# Designing a minibinder against an FCP1 homology domain-containing protein

The target is an FCP1 homology domain-containing protein from Cytophagales: MRIAFDLDNTLIRNNYPFPLEQPRWPLLARVLGGEGLRQGIVQAASFCRAQDWEVWVYTTSYRSTWHIRRLFWLHGIWLDGVVNQQRHNREVQARCTKHPPTFRIDLLVDDSEGVRLEGERHGFRVVVISPGYLDWVAAVRAAVRPGSVESFGVSQNP

The starting binder is: QLDLENMSADELRALLESQRRENSLFHMIMRADGGGFSEEEFEEAAEEEEEEEEEILRLIEEKQ

Predicted complex (target, then binder):
């Protein structure tokens, strides 16, 4: 099973100041620079891996793969895969914002209701996590647990 | 959020230089520290970087 996380407004602050995770390597994070990650991502990634899920990123930004891998590595997370806009453009033929099935991604975590609606049309599952959603890790944990009643293309479980 | 297709050739050159600088420093730190992952994992990520750089270089050439 593969779970993919969006970046902007999901894990990376854009317009909403959600709490940030403490880097695993704070001195290196200062030297290497870059962005913070949303508080809870370490717990979410750890739980997903305990459920035998691969942890991916799927973003519509042009951040390089190394930028993304470095950002997560500074928080103690080595991603199993990365899809940025360059990879999406190269590999996805469908006319949609994101297409998780191309990368065998089973669950997408995204802040966009528009992406959830695309999931209903193109047959992929989305959990919508708004920037202001305080208990977002609980929603992710519920979605990856065995025996989840979530049906394909439906996200009713905030 | 910047879109590569909408960037000028000069902006793309600046982006490529910035990425190379950041990536070079990170590569040195990971190799020196071990990073907690295998040489195979490092090589796979290096291939991803190479593909992305080649794509930026092609876009620069198209815009000249």
């Amino acid at each position: 099973m593969r779970i993919a996380f969006d970046l902007d407004n999901t894990l990376i602050r854009n317009n909403y100041p959600f709490p940030l995770e403490q880097p695993r390597w704070p001195l290196l994070a200062r030297v290497l620079g870059g962005e913070g990650l949303r508080q809870g991502i370490v717990q979410a990634a750890s739980f997903c891996r305990a459920q035998d899920w691969e942890v991916w990123v799927y973003t519509t930004s042009y951040r390089s793969t190394w930028h993304i891998r470095r950002l997560f590595w500074l928080h103690g997370i080595w991603l199993d895969g990365v899809v940025n806009q360059q990879r999406h453009n190269r590999e996805v033929q469908a006319r949609c914002t994101k297409h998780p099935p191309t990368f065998r991604i089973d669950l997408l975590v995204d802040d966009s209701e528009g992406v959830r609606l695309e999931g209903e049309r193109h047959g992929f599952r989305v959990v919508v996590i708004s920037p202001g959603y305080l208990d977002w890790v609980a929603a992710v944990r519920a979605a990856v647990r065995p025996g989840s009643v979530e049906s394909f293309g439906v996200s009713q479980n905030p | 959020q910047l879109d590569l297709e909408n960037m000028s050739a000069d902006e793309l050159r600046a982006l490529l230089e910035s990425q190379r600088r950041e990536n070079s420093l990170f590569h040195m730190i990971m190799r020196a520290d071990g990073g907690g992952f295998s040489e195979e994992e490092f090589e796979e990520a290096a291939e991803e970087e190479e593909e992305e750089e080649e794509e930026i270089l092609r876009l620069i050439e198209e815009k000249q």

Every structure and effect described here is a computational prediction, with outcomes judged at the modelled interface rather than measured.

## 1. Phe37Val

Does Phe37Val in the binder weaken its predicted interaction with the target? No, the modelled interaction tightens greatly.

Phe37, in the loop between the binder's helices, lies against target Trp73 and Trp78. Valine keeps only Trp78, while the backbone of binder Gly34 gains a hydrogen bond to Trp73 and that of binder Ala45 loses one to target Trp66. A smaller side chain may let the loop settle closer. This mutant becomes the baseline, the best design so far, on which the next is built and judged.

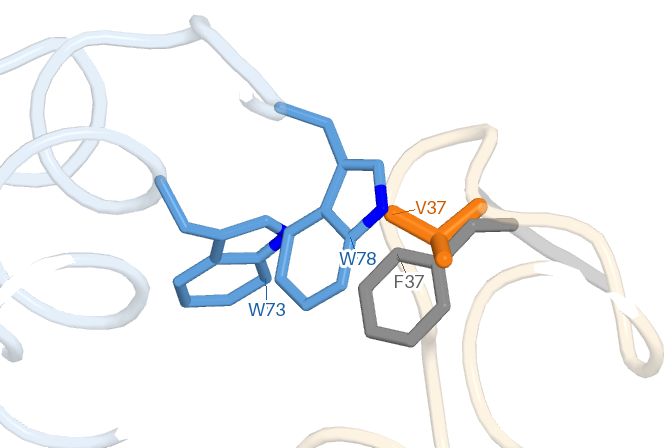
Phe37Val beside target Trp73 and Trp78, with the old side chain gray, the new one orange and target residues blue. Dashes in these pictures mark polar contacts in a single prediction; some don't hold up in repeat predictions, and the text doesn't count them.

## 2. His27Gln and Met30Leu

Should I prioritize His27Gln with Met30Leu when choosing binders to make? Yes, predicted binding rises, and both enter the baseline.

In the first helix, Gln27 still touches target Trp66 but gives up histidine's hydrogen bond. Leu30 adds Trp66 to methionine's contacts with target Trp73 and Trp78, and binder Phe26 now reaches target Arg69 and Trp78. Branched, nonpolar leucine plausibly suits this aromatic patch, though neither substitution is tested alone.

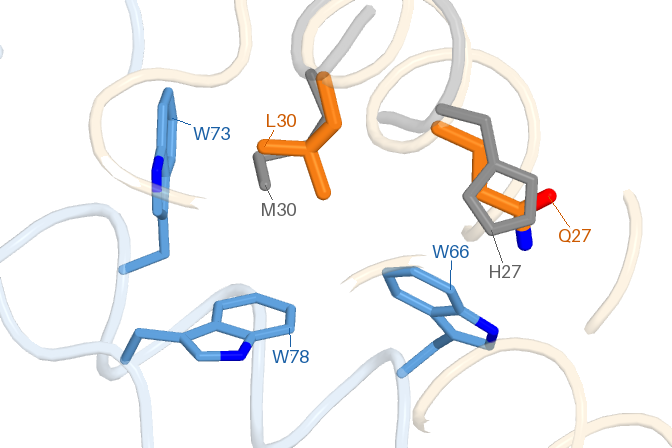
His27Gln and Met30Leu with target Trp66, Trp73 and Trp78.

## 3. Asp3Pro and Glu41Gln

Is Asp3Pro with Glu41Gln a gain-of-affinity pair? Yes, computed affinity improves, and both are kept.

Near the binder's N-terminus, Pro3 rests on target Tyr62 without aspartate's hydrogen bond. In the second helix, Gln41 meets target Trp78 as glutamate did. Binder Ile29 also gains contact with target Leu28 and Trp73. Each substitution removes a negative charge beside an aromatic ring, which may make packing there less costly, but their shares cannot be separated.

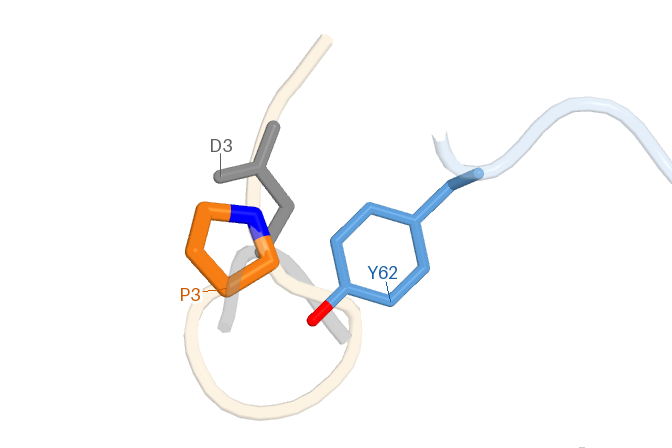
Asp3Pro next to target Tyr62.

## 4. Leu2Arg and Glu52Leu

I'm planning to introduce Leu2Arg and Glu52Leu: what happens to binding? It is predicted to stay about level, so the baseline stands.

Binder position 2 only grazes target Tyr62 with either side chain. In the second helix, Leu52 loses glutamate's hydrogen bonds to target Thr65 and Asn84 and leans against target Gln86 and Arg87. That packing, and a new hydrogen bond from binder Glu22 to target His67, may offset the loss.

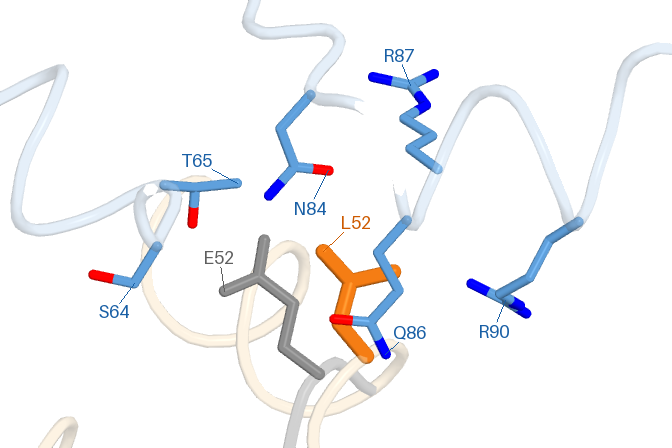
Glu52Leu among target Ser64, Thr65, Asn84, Gln86 and Arg87.

## 5. Leu4Phe and Glu55Gly

Does modelled binding survive Leu4Phe and Glu55Gly intact? Yes, it is essentially intact, though with no gain the pair is dropped.

In the binder's N-terminal loop, Phe4 covers target Tyr62 and Gln86 just as leucine does. Gly55, in the second helix, forfeits glutamate's hydrogen bond to Gln86 and its salt bridge to target Arg90. Those polar links may be worth little, unless phenylalanine compensates.

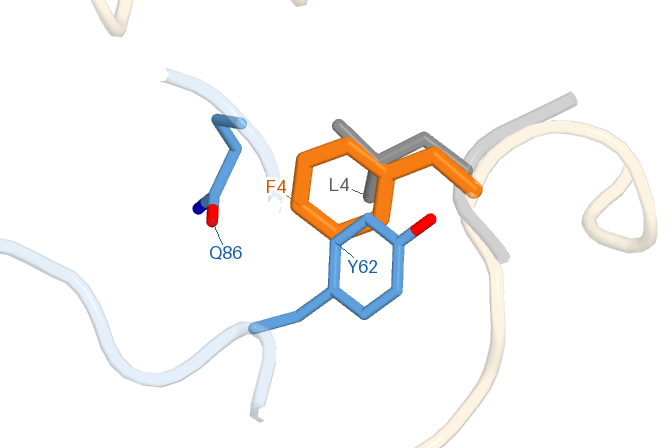
Leu4Phe with target Tyr62 and Gln86.

## 6. Gln1Asn and Ile29Val

Weaker or stronger: the binder with Gln1Asn and Ile29Val? Neither, in the prediction, and the baseline is unchanged.

At the binder's tip, the shorter Asn1 loses glutamine's contacts with target Ser61 and Tyr62. In the first helix, Val29 preserves isoleucine's contacts with target Leu28, Leu32 and Trp73. A slightly smaller branched side chain seems sufficient for this greasy surface.

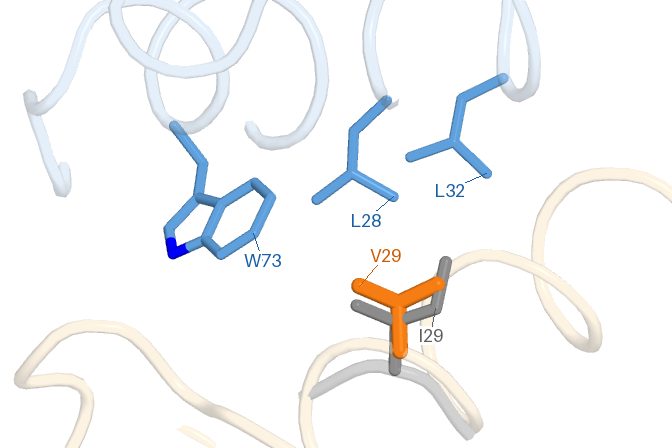
Ile29Val against target Leu28, Leu32 and Trp73.

## 7. Phe26Met and Gly35Ile

Do Phe26Met and Gly35Ile weaken the predicted interaction? Yes, severely, and both are discarded.

Phe26, in the binder's first helix, spans target Trp66, Arg69, Arg70, Trp73 and Trp78; methionine no longer reaches Arg69 or Trp78. In the loop, Ile35 gains a backbone hydrogen bond to Trp73 as binder Gly34 loses its own, and binder Gln27 and Ala45 lose links to Trp66. The missing flat ring could be responsible, as could a bulky residue where glycine lets the loop bend.

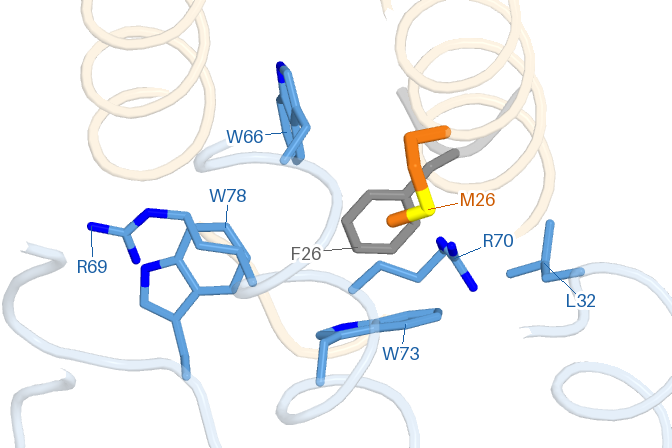
Phe26Met amid target Trp66, Arg69, Arg70, Trp73 and Trp78.

## 8. Ala46Leu

Should I put Ala46Leu high on my list to make? Yes, predicted binding rises, and it joins the baseline.

Ala46, in the binder's second helix, scarcely reaches target Trp66, whereas leucine sits against it. Covering more of that ring with a nonpolar side chain probably outweighs the contacts lost between binder Phe26 and target Arg69, and between binder Ile29 and target Trp73. The loop's hydrogen bond to Trp73 shifts from binder Gly34 to Gly35.

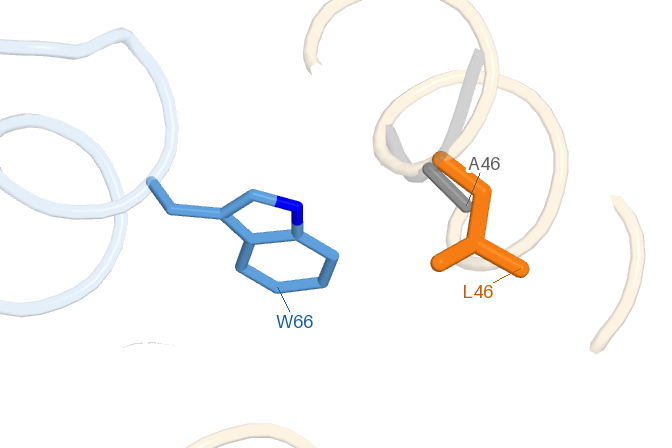
Ala46Leu beside target Trp66.

## 9. Leu30Tyr and Gln41Met

Do Leu30Tyr and Gln41Met together gain affinity? No, they sharply reduce computed affinity and are left out.

Binder Leu30 nestles among target Trp66, Trp73 and Trp78, but tyrosine makes no lasting contact with the target. Met41 retains glutamine's contact with Trp78. Binder Gly35 and Ala45 also lose their backbone hydrogen bonds to the target. The contacts suggest that tyrosine is too large for this space, although the methionine may contribute.

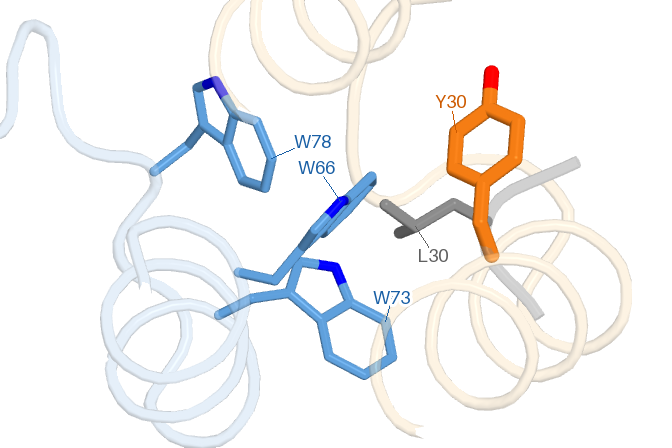
Leu30Tyr with target Trp66, Trp73 and Trp78.

## 10. Gln27Pro

Suppose I introduce Gln27Pro: what happens to binding? It is predicted to decrease, so glutamine stays.

Proline still touches target Trp66, but it lacks the backbone NH that a helix relies on. Binder Ala45 and Glu49 lose hydrogen bonds to Trp66, and binder Gly35 loses its bond to target Trp73. A distorted first helix could explain these scattered losses, which new contacts from binder Glu22 to target His67 and Arg70 apparently cannot repay.

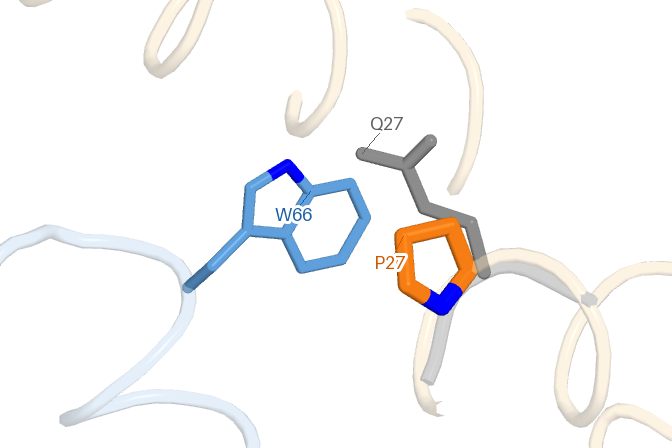
Gln27Pro next to target Trp66.

## 11. Glu51Gln

Does predicted binding come through Glu51Gln intact? Yes, it is about the same, and the baseline keeps glutamate.

Glu51, in the binder's second helix, forms a salt bridge with target Arg90 but also lies near the like charge of target Glu91. Glutamine hydrogen-bonds to Arg90 and rests against it. Removing an attraction and a repulsion together may simply balance out.

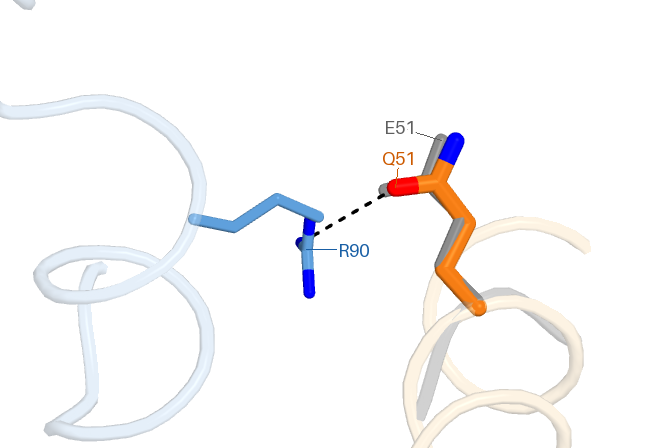
Glu51Gln facing target Arg90.

## 12. Leu4Phe

Weaker or stronger: the binder with Leu4Phe alone? Neither, according to the model, so leucine remains.

The ring again touches the same target residues as leucine, Tyr62 and Gln86, while binder Glu52 and Glu55 lose their contacts with Gln86. Extra bulk seems to buy nothing here, making it less likely that phenylalanine hid a large cost of Glu55Gly in mutant 5.

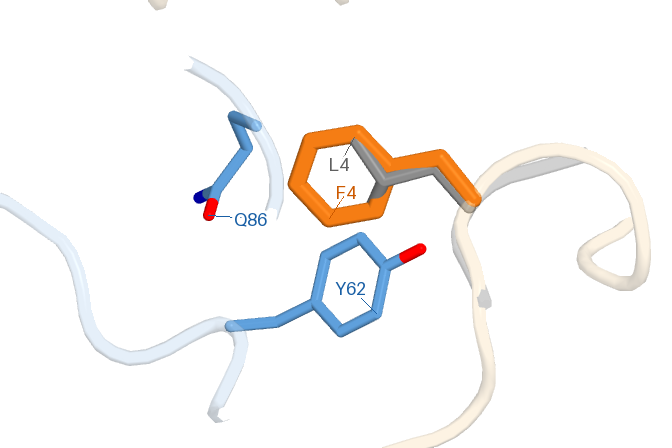
Leu4Phe on its own, with target Tyr62 and Gln86.

## 13. Glu55Gln

Does Glu55Gln weaken the modelled interaction? No, it is essentially unaffected, and the substitution is not retained.

Binder Gln55 keeps the hydrogen bond to target Gln86, replaces the salt bridge to target Arg90 with a hydrogen bond, and lies against both. As the glycine mutant suggested, negative charge here appears dispensable.

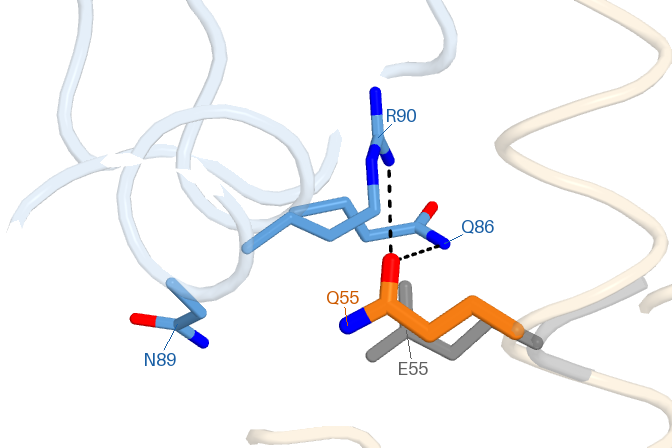
Glu55Gln near target Gln86, Asn89 and Arg90.

## 14. Gln1Leu

Should I prioritize Gln1Leu? There is no particular reason to: predicted binding hardly moves, and the baseline holds.

Binder Gln1 touches target Tyr62, while leucine finds no stable partner. Asparagine also lost contact without evident cost, so this chain end probably contributes little.

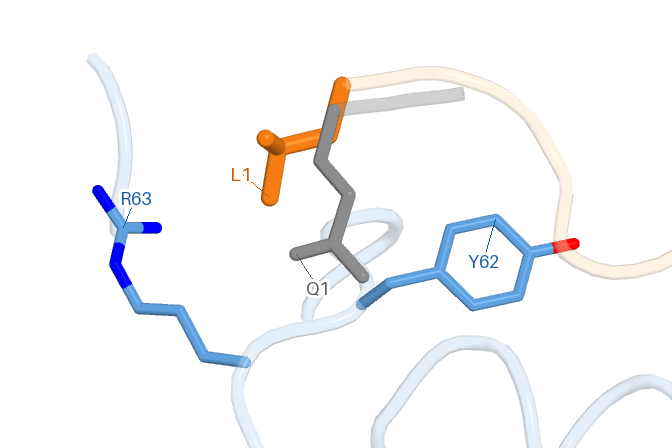
Gln1Leu near target Tyr62 and Arg63.

## 15. Ile29Ala and Ala45Val

Is Ile29Ala with Ala45Val a gain-of-affinity combination? No, computed affinity drops steeply, and neither is kept.

Binder Ala29 touches target Trp73 but abandons Leu28 and Leu32, which valine could still reach. Binder Val45 adds target Arg69 to alanine's contacts with Trp66 and Trp78, yet loses the backbone hydrogen bond to Trp66. Binder Phe26 also leaves Trp78, and Phe42 leaves Trp66. Too little bulk at 29, too much at 45, or both could explain the drop.

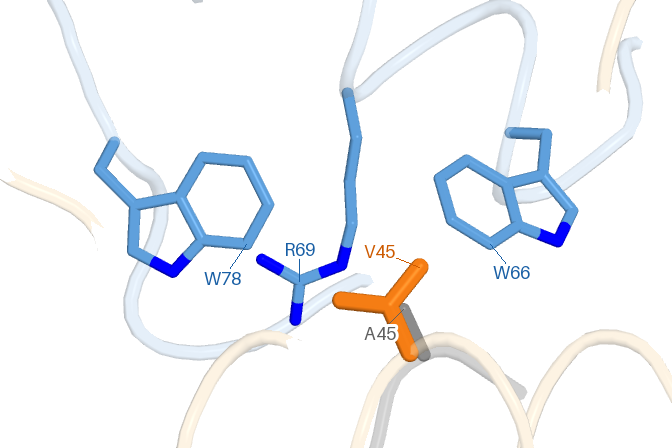
Ala45Val with target Trp66, Arg69 and Trp78.

## 16. Pro3Asn and Asn23Tyr

I'm planning Pro3Asn with Asn23Tyr: what happens to binding? Modelled binding decreases, so the pair is set aside.

Binder Asn3 touches target Tyr62 as proline does. In the first helix, Tyr23 keeps asparagine's contact with target Trp66 and adds packing and a hydrogen bond with target Ser64. These contacts do not explain the decline, a reminder that touching more of the target need not help.

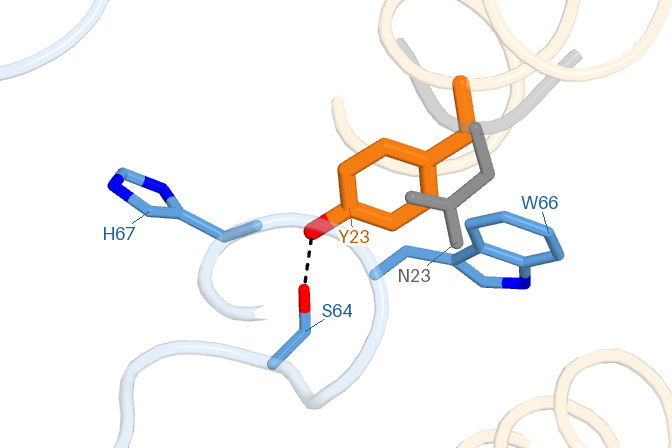
Asn23Tyr beside target Ser64, Trp66 and His67.

## 17. Glu55Asn

Does binding survive Glu55Asn in the prediction? Yes, virtually intact, and glutamate stays in the baseline.

The shorter binder Asn55 still hydrogen-bonds to target Gln86 but loses the link to target Arg90, and binder Glu52 loses its backbone hydrogen bond to Gln86. With glycine, glutamine and asparagine all tolerated, this salt bridge looks peripheral.

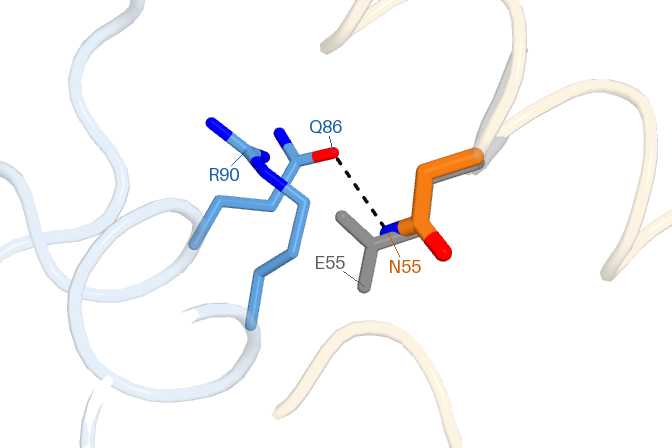
Glu55Asn with target Gln86 and Arg90.

## 18. Glu51Phe and Glu52Leu

Weaker or stronger: the binder with Glu51Phe and Glu52Leu? Weaker, the model predicts, and neither is adopted.

Binder Phe51 trades the salt bridge with target Arg90 for packing and a backbone hydrogen bond. Leu52 again gives up hydrogen bonds to target Thr65 and Asn84, and binder Ala45 and Glu49 lose theirs to target Trp66. Leu52 was tolerated in mutant 4, on an earlier baseline, so the cost may come from phenylalanine or from making both neighbors nonpolar against a polar surface.

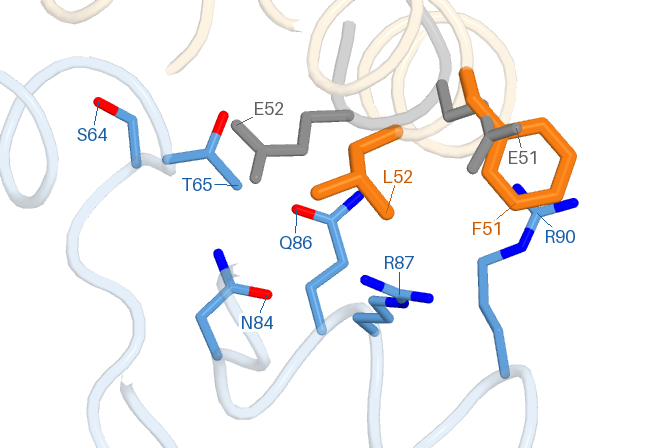
Glu51Phe and Glu52Leu with target Thr65, Asn84, Gln86, Arg87 and Arg90.

## What the predictions favor for this target

The best design is mutant 8, which carries Asp3Pro, His27Gln, Met30Leu, Phe37Val, Glu41Gln and Ala46Leu. Its interface is modelled with confidence, and it is predicted to bind far better than the starting design.

Its sequence is: QLPLENMSADELRALLESQRRENSLFQMILRADGGGVSEEQFEEALEEEEEEEEEILRLIEEKQ

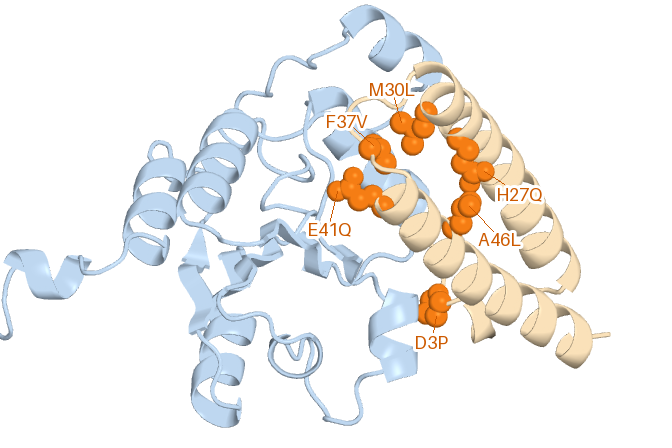
The final complex, with the target pale blue, the binder pale orange and side chains that differ from the start as orange spheres.

The predictions chiefly favor well-fitted nonpolar side chains around target Trp66, Trp73 and Trp78. On the binder, that means phenylalanine at 26, leucine at 30 and 46, valine at 37 and a small alanine at 45, with isoleucine or valine at 29 to cover target Leu28 and Leu32. The best design also has glycine at 35 in the loop, neutral glutamines at 27 and 41, and proline at 3 against target Tyr62. Of the retained substitutions, only those at 37 and 46 are tested singly.

The polar rim seems more forgiving. Binder positions 51 and 55 can each lose their charge beside target Arg90, and positions 1 and 4 tolerate the changes tried, all without predicted gain.

The predictions disfavor proline at binder position 27 and nonpolar residues at both 51 and 52. They also warn against Phe26Met with Gly35Ile, Leu30Tyr with Gln41Met, Ile29Ala with Ala45Val, and Pro3Asn with Asn23Tyr, though the responsible member of each pair is uncertain. Around the target's tryptophans, fit appears to matter more than added bulk.